# Designing a minibinder against a DUF2508 protein

The target is a DUF2508 domain-containing protein from Bacillota, and the sequence used may be one domain of it. Its site is mostly helical, a stretch of nonpolar side chains bordered by charged and polar ones.

Target sequence: MAKKCNGDRPKKDDKSILKEIEEAKEELQIAEKAFQWAKNEPEEIDAAIARLEAAMIRYNVLIRKAKDMGIKKEIWPQ

Starting 72-residue minibinder: DREKKQKAALSSAKSAIIEASKNRSPAEAKALRDAVKTALDTANKQGVDEKLINRVKRLFNQYFENFELLID

Binder helix 1 meets target Phe35 and Gln36, while helix 3 runs along target Ile49, Leu52 and Met56. This design is the current lead until a variant improves on it. All structures here are modeled, so every effect on binding is a prediction rather than a measurement.

## p.Lys14Met, p.Leu70Ala and p.Asp72Ala

This variant is computed to be unfavorable. In the current lead, binder Lys14 hydrogen-bonds to the backbone of target Gln36 and Ala38, Leu70 rests on target Trp76, and Asp72 pairs with target Lys67. The replacements remove polar groups or bulk, but no reliable pose emerges to show which loss matters.

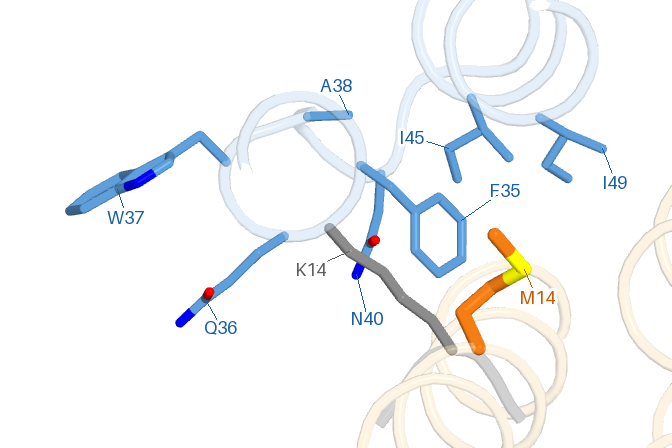
Overlaid on the earlier pose, p.Lys14Met appears with the old side chain gray, the new one orange, and target residues including Phe35, Gln36 and Ala38 blue. These views use one predicted model apiece and draw its polar contacts as dashes; only those that persist from model to model count as bonds in the text.

## p.Ser11Asp, p.Ile18Val, p.Leu59Met and p.Leu70Lys

Together these are computed to be strongly unfavorable. Binder Leu59 originally lies against target Ile49, Leu52 and Glu53. Flexible methionine may fit there less well, and lysine puts a charge where leucine met target Trp76. Without a dependable pose, both explanations are tentative.

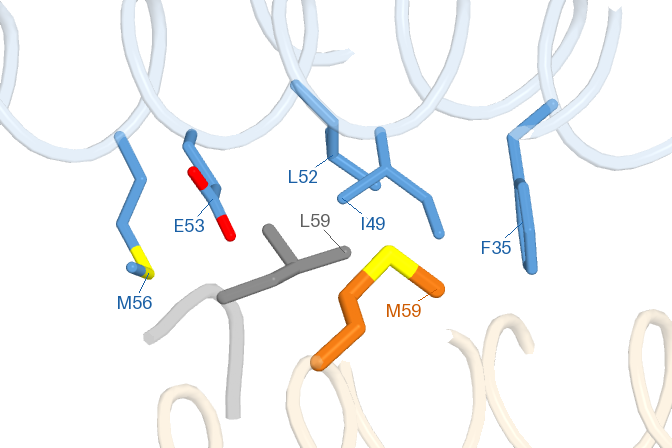
The p.Leu59Met substitution is shown among target Ile49, Leu52 and Glu53.

## p.Glu19Gln, p.Val56Phe, p.Asn66Lys and p.Asp72Asn

This combination is computed to be strongly favorable. Binder Val56 only grazes target Ile49, whereas phenylalanine reaches target Phe35, Ile45 and Ile49. Binder Lys66 gives up asparagine's hydrogen bond to target Asn60, but keeps target Met56 and Tyr59 and extends to Leu28.

Binder Asn72 loses the salt bridge to target Lys67, and position 19 makes no lasting contact either way. Fuller nonpolar packing plausibly explains the gain, though no substitution is isolated. All four carry forward into the current lead.

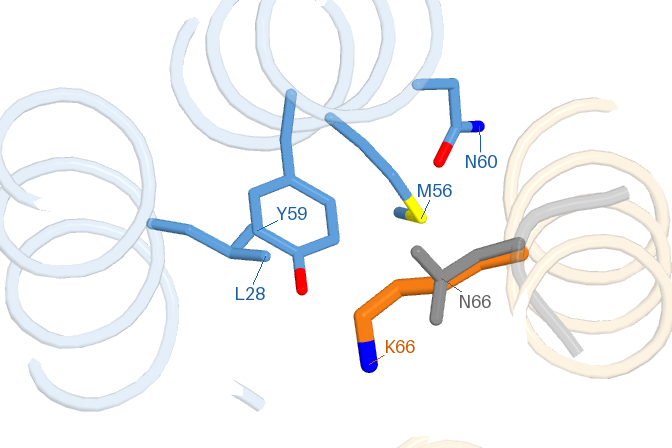
Target Leu28, Met56, Tyr59 and Asn60 surround p.Asn66Lys.

## p.Lys7Arg, p.Arg55Phe and p.Tyr63Lys

The computed effect is strongly unfavorable. Binder Arg55 forms salt bridges with target Asp46 and Glu53, which phenylalanine cannot do. The binder adopts a different pose, with Phe55 on target Pro42 and Ile45, Lys63 on target Ile49 and Glu53, and its own Arg7 disengaged. Lost charge pairing may contribute to the move.

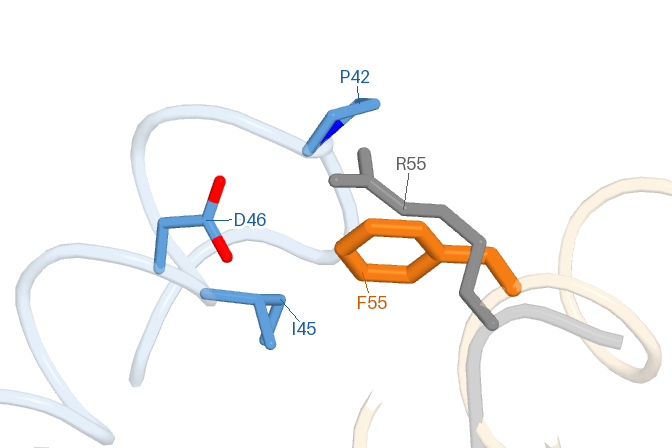
With the old binder overlaid on the new pose, p.Arg55Phe appears beside target Pro42, Ile45 and Asp46.

## p.Lys7Gly, p.Leu52Val and p.Phe56Leu

These substitutions are computed to be highly unfavorable. Binder Val52 loses leucine's packing against target Pro42 and Asp46, and Leu56 no longer reaches target Ile45. Binder Gly7 meets target Asn40 through a backbone hydrogen bond instead of packing. The smaller residues probably leave this patch underfilled.

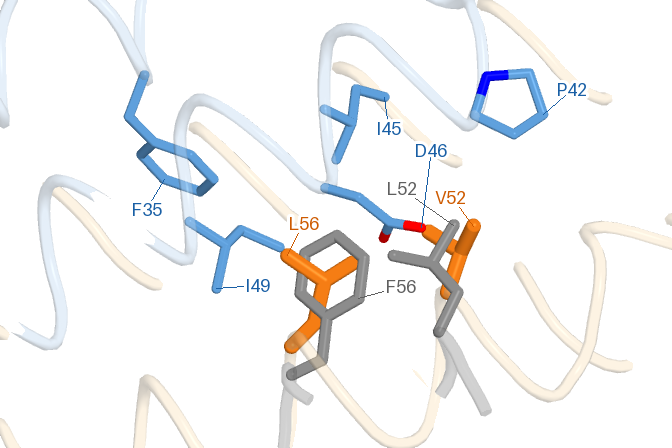
Both p.Phe56Leu and p.Leu52Val are drawn with target Phe35, Pro42, Ile45, Asp46 and Ile49.

## p.Leu10Val, p.Tyr63Leu and p.Leu69Gln

Here the result is computed to be very unfavorable. The pose shifts, and binder Val10 keeps target Asn40 but loses Glu41, Pro42 and Ile45. Binder Leu63 retains only target Met56, lacking tyrosine's hydrogen bond to Glu32. Binder Gln69 lets go of target Asn60, Ile63, Arg64 and Lys67. Reduced packing at both ends of the interface is a plausible cause.

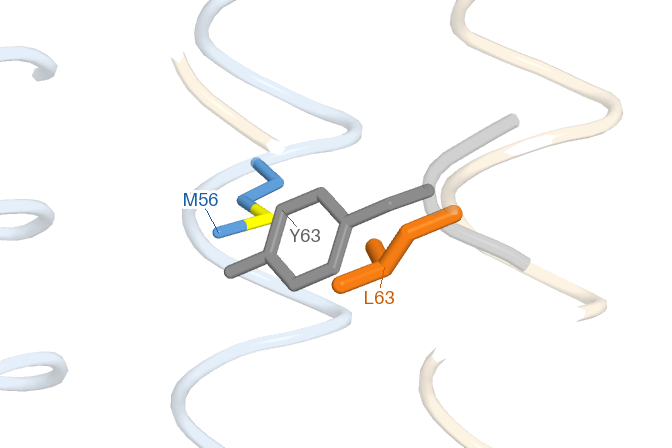
Target Met56 is shown with p.Tyr63Leu, the old binder superposed on the new pose.

## p.Lys7Arg, p.Lys57Gln and p.Tyr63Thr

This variant is computed to be roughly neutral and is not kept. Binder Arg7 still touches target Asn40, and position 57 stays out of steady contact. Binder Thr63 keeps target Met56 but loses Glu32 and Leu52. Tyrosine's ring and hydrogen bond thus appear dispensable, although new contacts elsewhere may compensate.

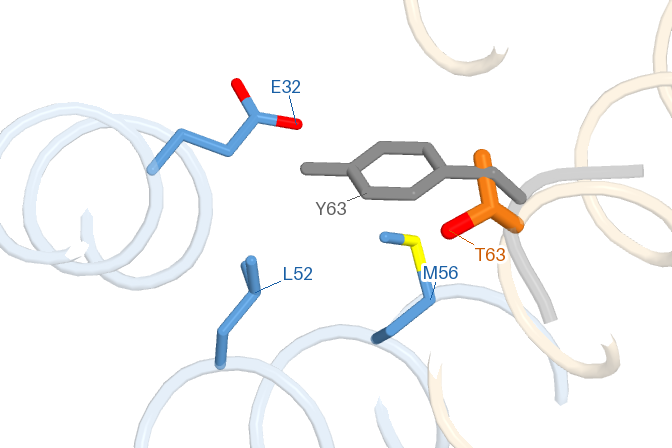
The p.Tyr63Thr substitution is drawn with target Glu32, Leu52 and Met56.

## p.Lys14Met, p.Tyr63Phe and p.Lys66Ile

A strongly unfavorable effect is computed for this set. In a shifted pose, binder Met14 lies on target Leu52, without lysine's hydrogen bonds to target Gln36, Ala38 and Asn40. Binder Phe63 keeps only target Met56, and Ile66 moves to target Asn60 and Ile63. Lys14's amino group may help position helix 1, but the effects cannot be separated.

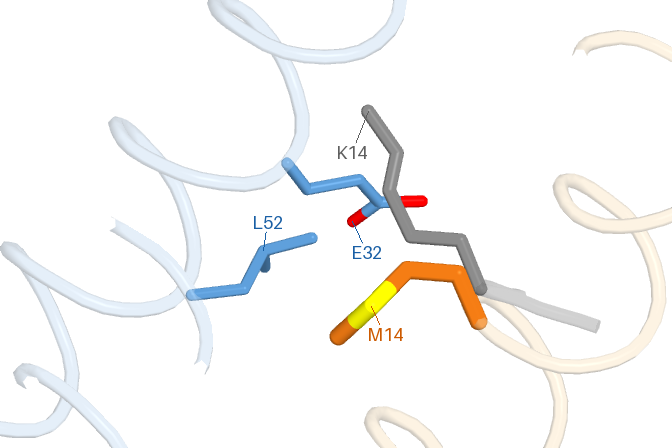
Target Glu32 and Leu52 accompany p.Lys14Met, with the old binder placed on the new pose.

## p.Leu10Glu, p.Ser11Tyr, p.Phe56Val and p.Gln62Ala

These changes are computed to be highly unfavorable. No trustworthy pose results, so only the old contacts offer clues. Glutamate brings charge to where binder Leu10 meets target Pro42 and Ile45, and Tyr11 adds bulk near target Asn40. Binder Val56 and Ala62 probably cover less of the target's nonpolar surface.

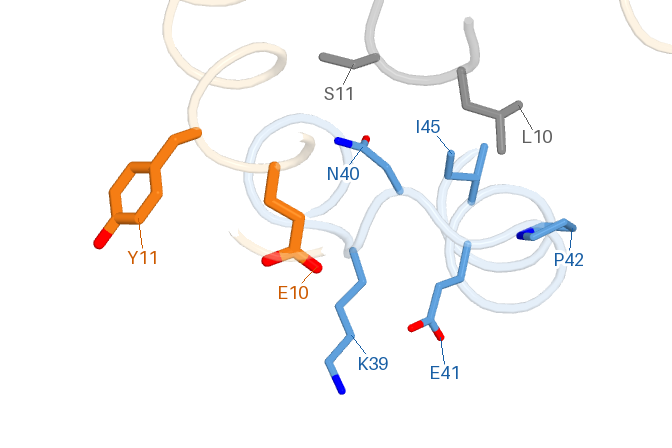
On the earlier pose, p.Leu10Glu and p.Ser11Tyr are overlaid near target Asn40, Glu41, Pro42 and Ile45.

## p.Phe56Tyr, p.Leu59Ile, p.Leu70Phe and p.Asn72Arg

The variant is computed to be strongly unfavorable. Binder Tyr56 keeps only target Ile45, and Ile59 trades target Phe35 for Glu53. Binder Phe70 moves from target Trp76 to Gln78, while Arg72 gains a backbone hydrogen bond to target Lys67. An added hydroxyl or altered branching may suit the nonpolar patch around target Phe35 poorly.

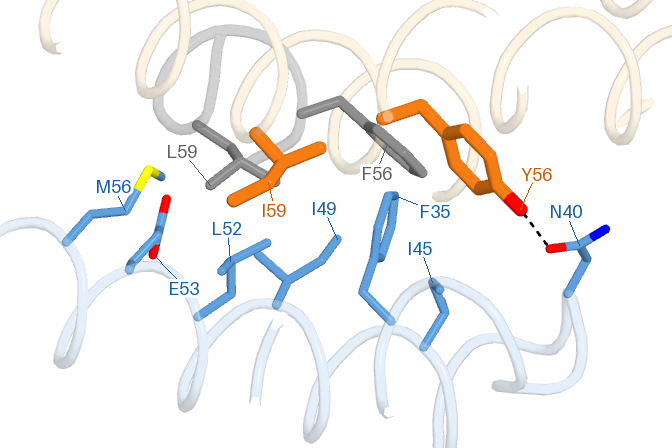
Target Phe35, Ile45, Ile49, Leu52 and Glu53 frame p.Leu59Ile and p.Phe56Tyr.

## p.Leu52Tyr, p.Phe56Leu and p.Asn72Asp

Jointly, these are computed to be very unfavorable. Binder Tyr52 preserves packing against target Pro42 and Asp46, and position 72 remains marginal. Binder Leu56 again misses target Ile45, while helix 1 loses some packing on target Phe35 and Pro42. The recurrence suggests that phenylalanine helps seat both helices.

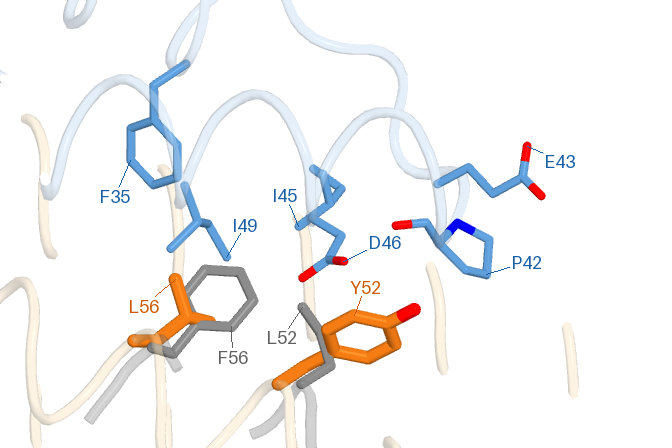
The substitutions p.Leu52Tyr and p.Phe56Leu appear with target Phe35, Pro42, Ile45, Asp46 and Ile49.

## p.Lys14Arg, p.Ile18Lys and p.Leu59Phe

The outcome is computed to be strongly unfavorable. All three original binder residues touch target Phe35, so added bulk or charge could disturb packing around that ring. The variant cannot be placed reliably, leaving the cause uncertain.

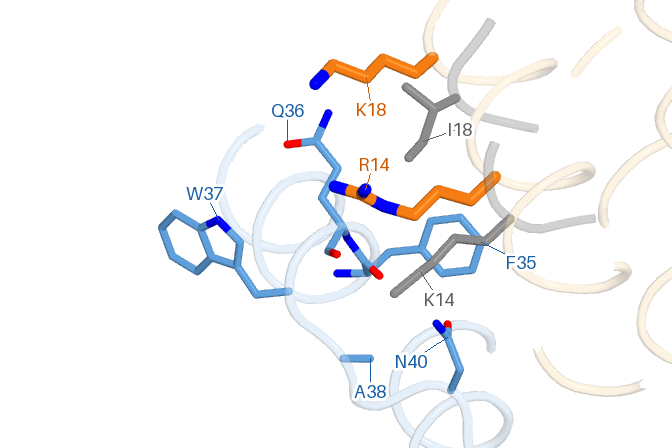
Superposed on the earlier pose, p.Lys14Arg and p.Ile18Lys are shown by target Phe35, Gln36, Ala38 and Asn40.

## p.Glu3Arg, p.Gln62Leu and p.Ile71Thr

This set is computed to be favorable. Binder Leu62 keeps glutamine's contacts with target Glu53 and Met56, adding packing against target Ile57 and a backbone hydrogen bond to Asn60. Binder position 3 remains without steady contact, and Thr71 loses a backbone hydrogen bond to target Lys73. Leucine's match to its nonpolar neighbors is the likeliest explanation, though it is not tested alone. The current lead takes on all three substitutions.

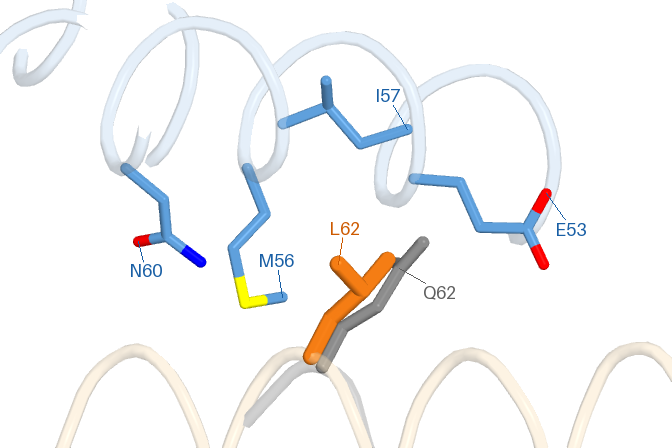
Target Glu53, Met56, Ile57 and Asn60 are drawn around p.Gln62Leu.

## p.Lys7Arg, p.Asn23Ala and p.Arg55Lys

The computed effect is about neutral, so the current lead stands. Binder Arg7 preserves lysine's salt bridge to target Glu41, and loop position 23 makes no stable contact. Binder Lys55 pairs with target Asp46 but no longer Glu53. Retaining positive charge seems sufficient at positions 7 and 55.

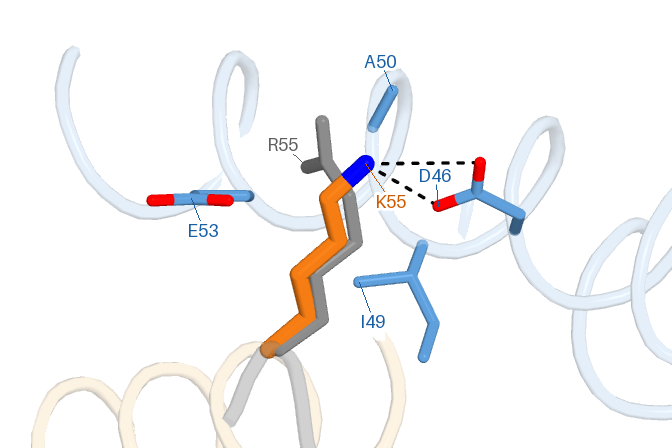
The p.Arg55Lys substitution is shown with target Asp46, Ile49, Ala50 and Glu53.

## p.Lys7Arg, p.Ile18Gly and p.Arg55Lys

This variant is computed to be essentially neutral and is not carried forward. Binder Arg7 and Lys55 behave as in the previous variant. Binder Gly18 gives up isoleucine's packing on target Phe35 and only brushes Gln36, suggesting that this side chain contributes little.

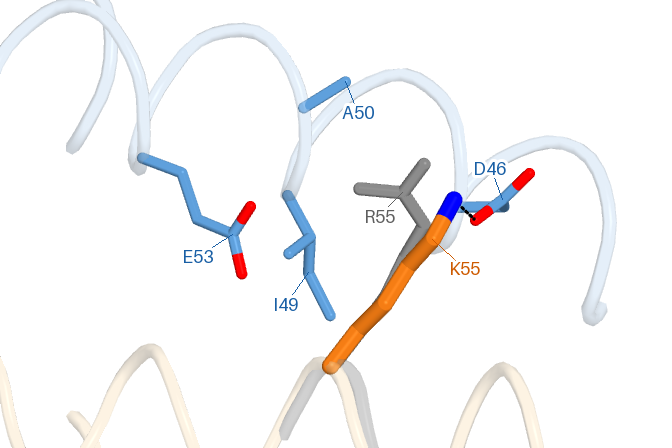
Target Asp46, Ile49, Ala50 and Glu53 appear beside p.Arg55Lys.

## p.Lys14Arg, p.Leu52Ile, p.Leu59Asp and p.Leu62Ile

Together these are computed to be highly unfavorable. Binder Leu59 sits against target Phe35, Ile49 and Leu52, where burying aspartate's charge should be costly. The other substitutions reshape interface side chains too, and no reliable pose is available to apportion the effect.

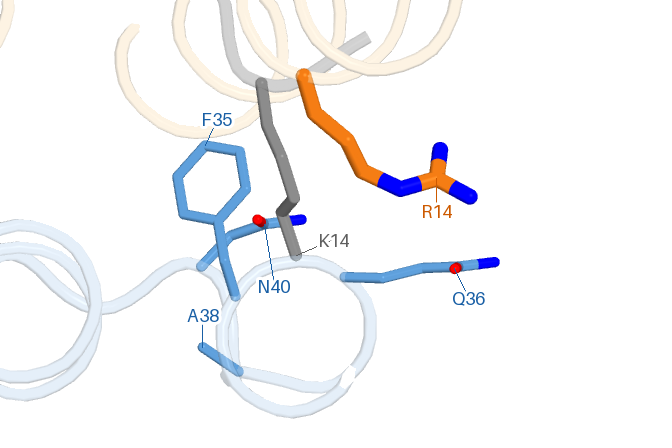
Overlaid on the earlier pose, p.Lys14Arg is drawn with target Phe35, Gln36, Ala38 and Asn40.

## What the predictions favor

The best design combines p.Glu3Arg, p.Glu19Gln, p.Val56Phe, p.Gln62Leu, p.Asn66Lys, p.Ile71Thr and p.Asp72Asn. It is computed to be far more favorable than the start, with a confidently modeled interface.

Final sequence: DRRKKQKAALSSAKSAIIQASKNRSPAEAKALRDAVKTALDTANKQGVDEKLINRFKRLFNLYFEKFELLTN

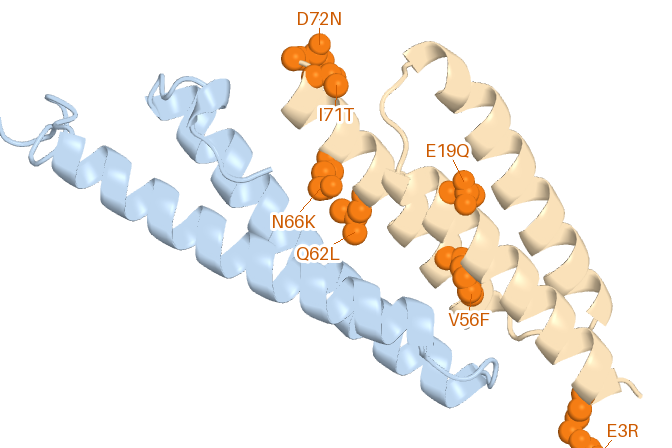
The final complex shows the target in pale blue, the binder in pale orange, and side chains that differ from the start as orange spheres.

The predictions favor a nonpolar center on helix 3: binder Phe56 and Leu59 over target Phe35 and Ile49, and binder Leu62 against target Met56 and Ile57. Binder Leu10 and Leu52 cover target Pro42, while binder Lys66, Leu69 and Leu70 extend the packing at the other end.

Around this center, they favor binder Lys14 hydrogen-bonding to target Gln36, Ala38 and Asn40, with lysine or arginine at binder positions 7 and 55 facing target Glu41 and Asp46. Binder position 18 tolerates glycine, and position 63 threonine.

Because substitutions come in groups, the cautions are inferences: avoid shrinking or hydroxylating binder Phe56, replacing Lys14 or Leu59, shortening or charging Leu10, and removing the positive charge at position 55.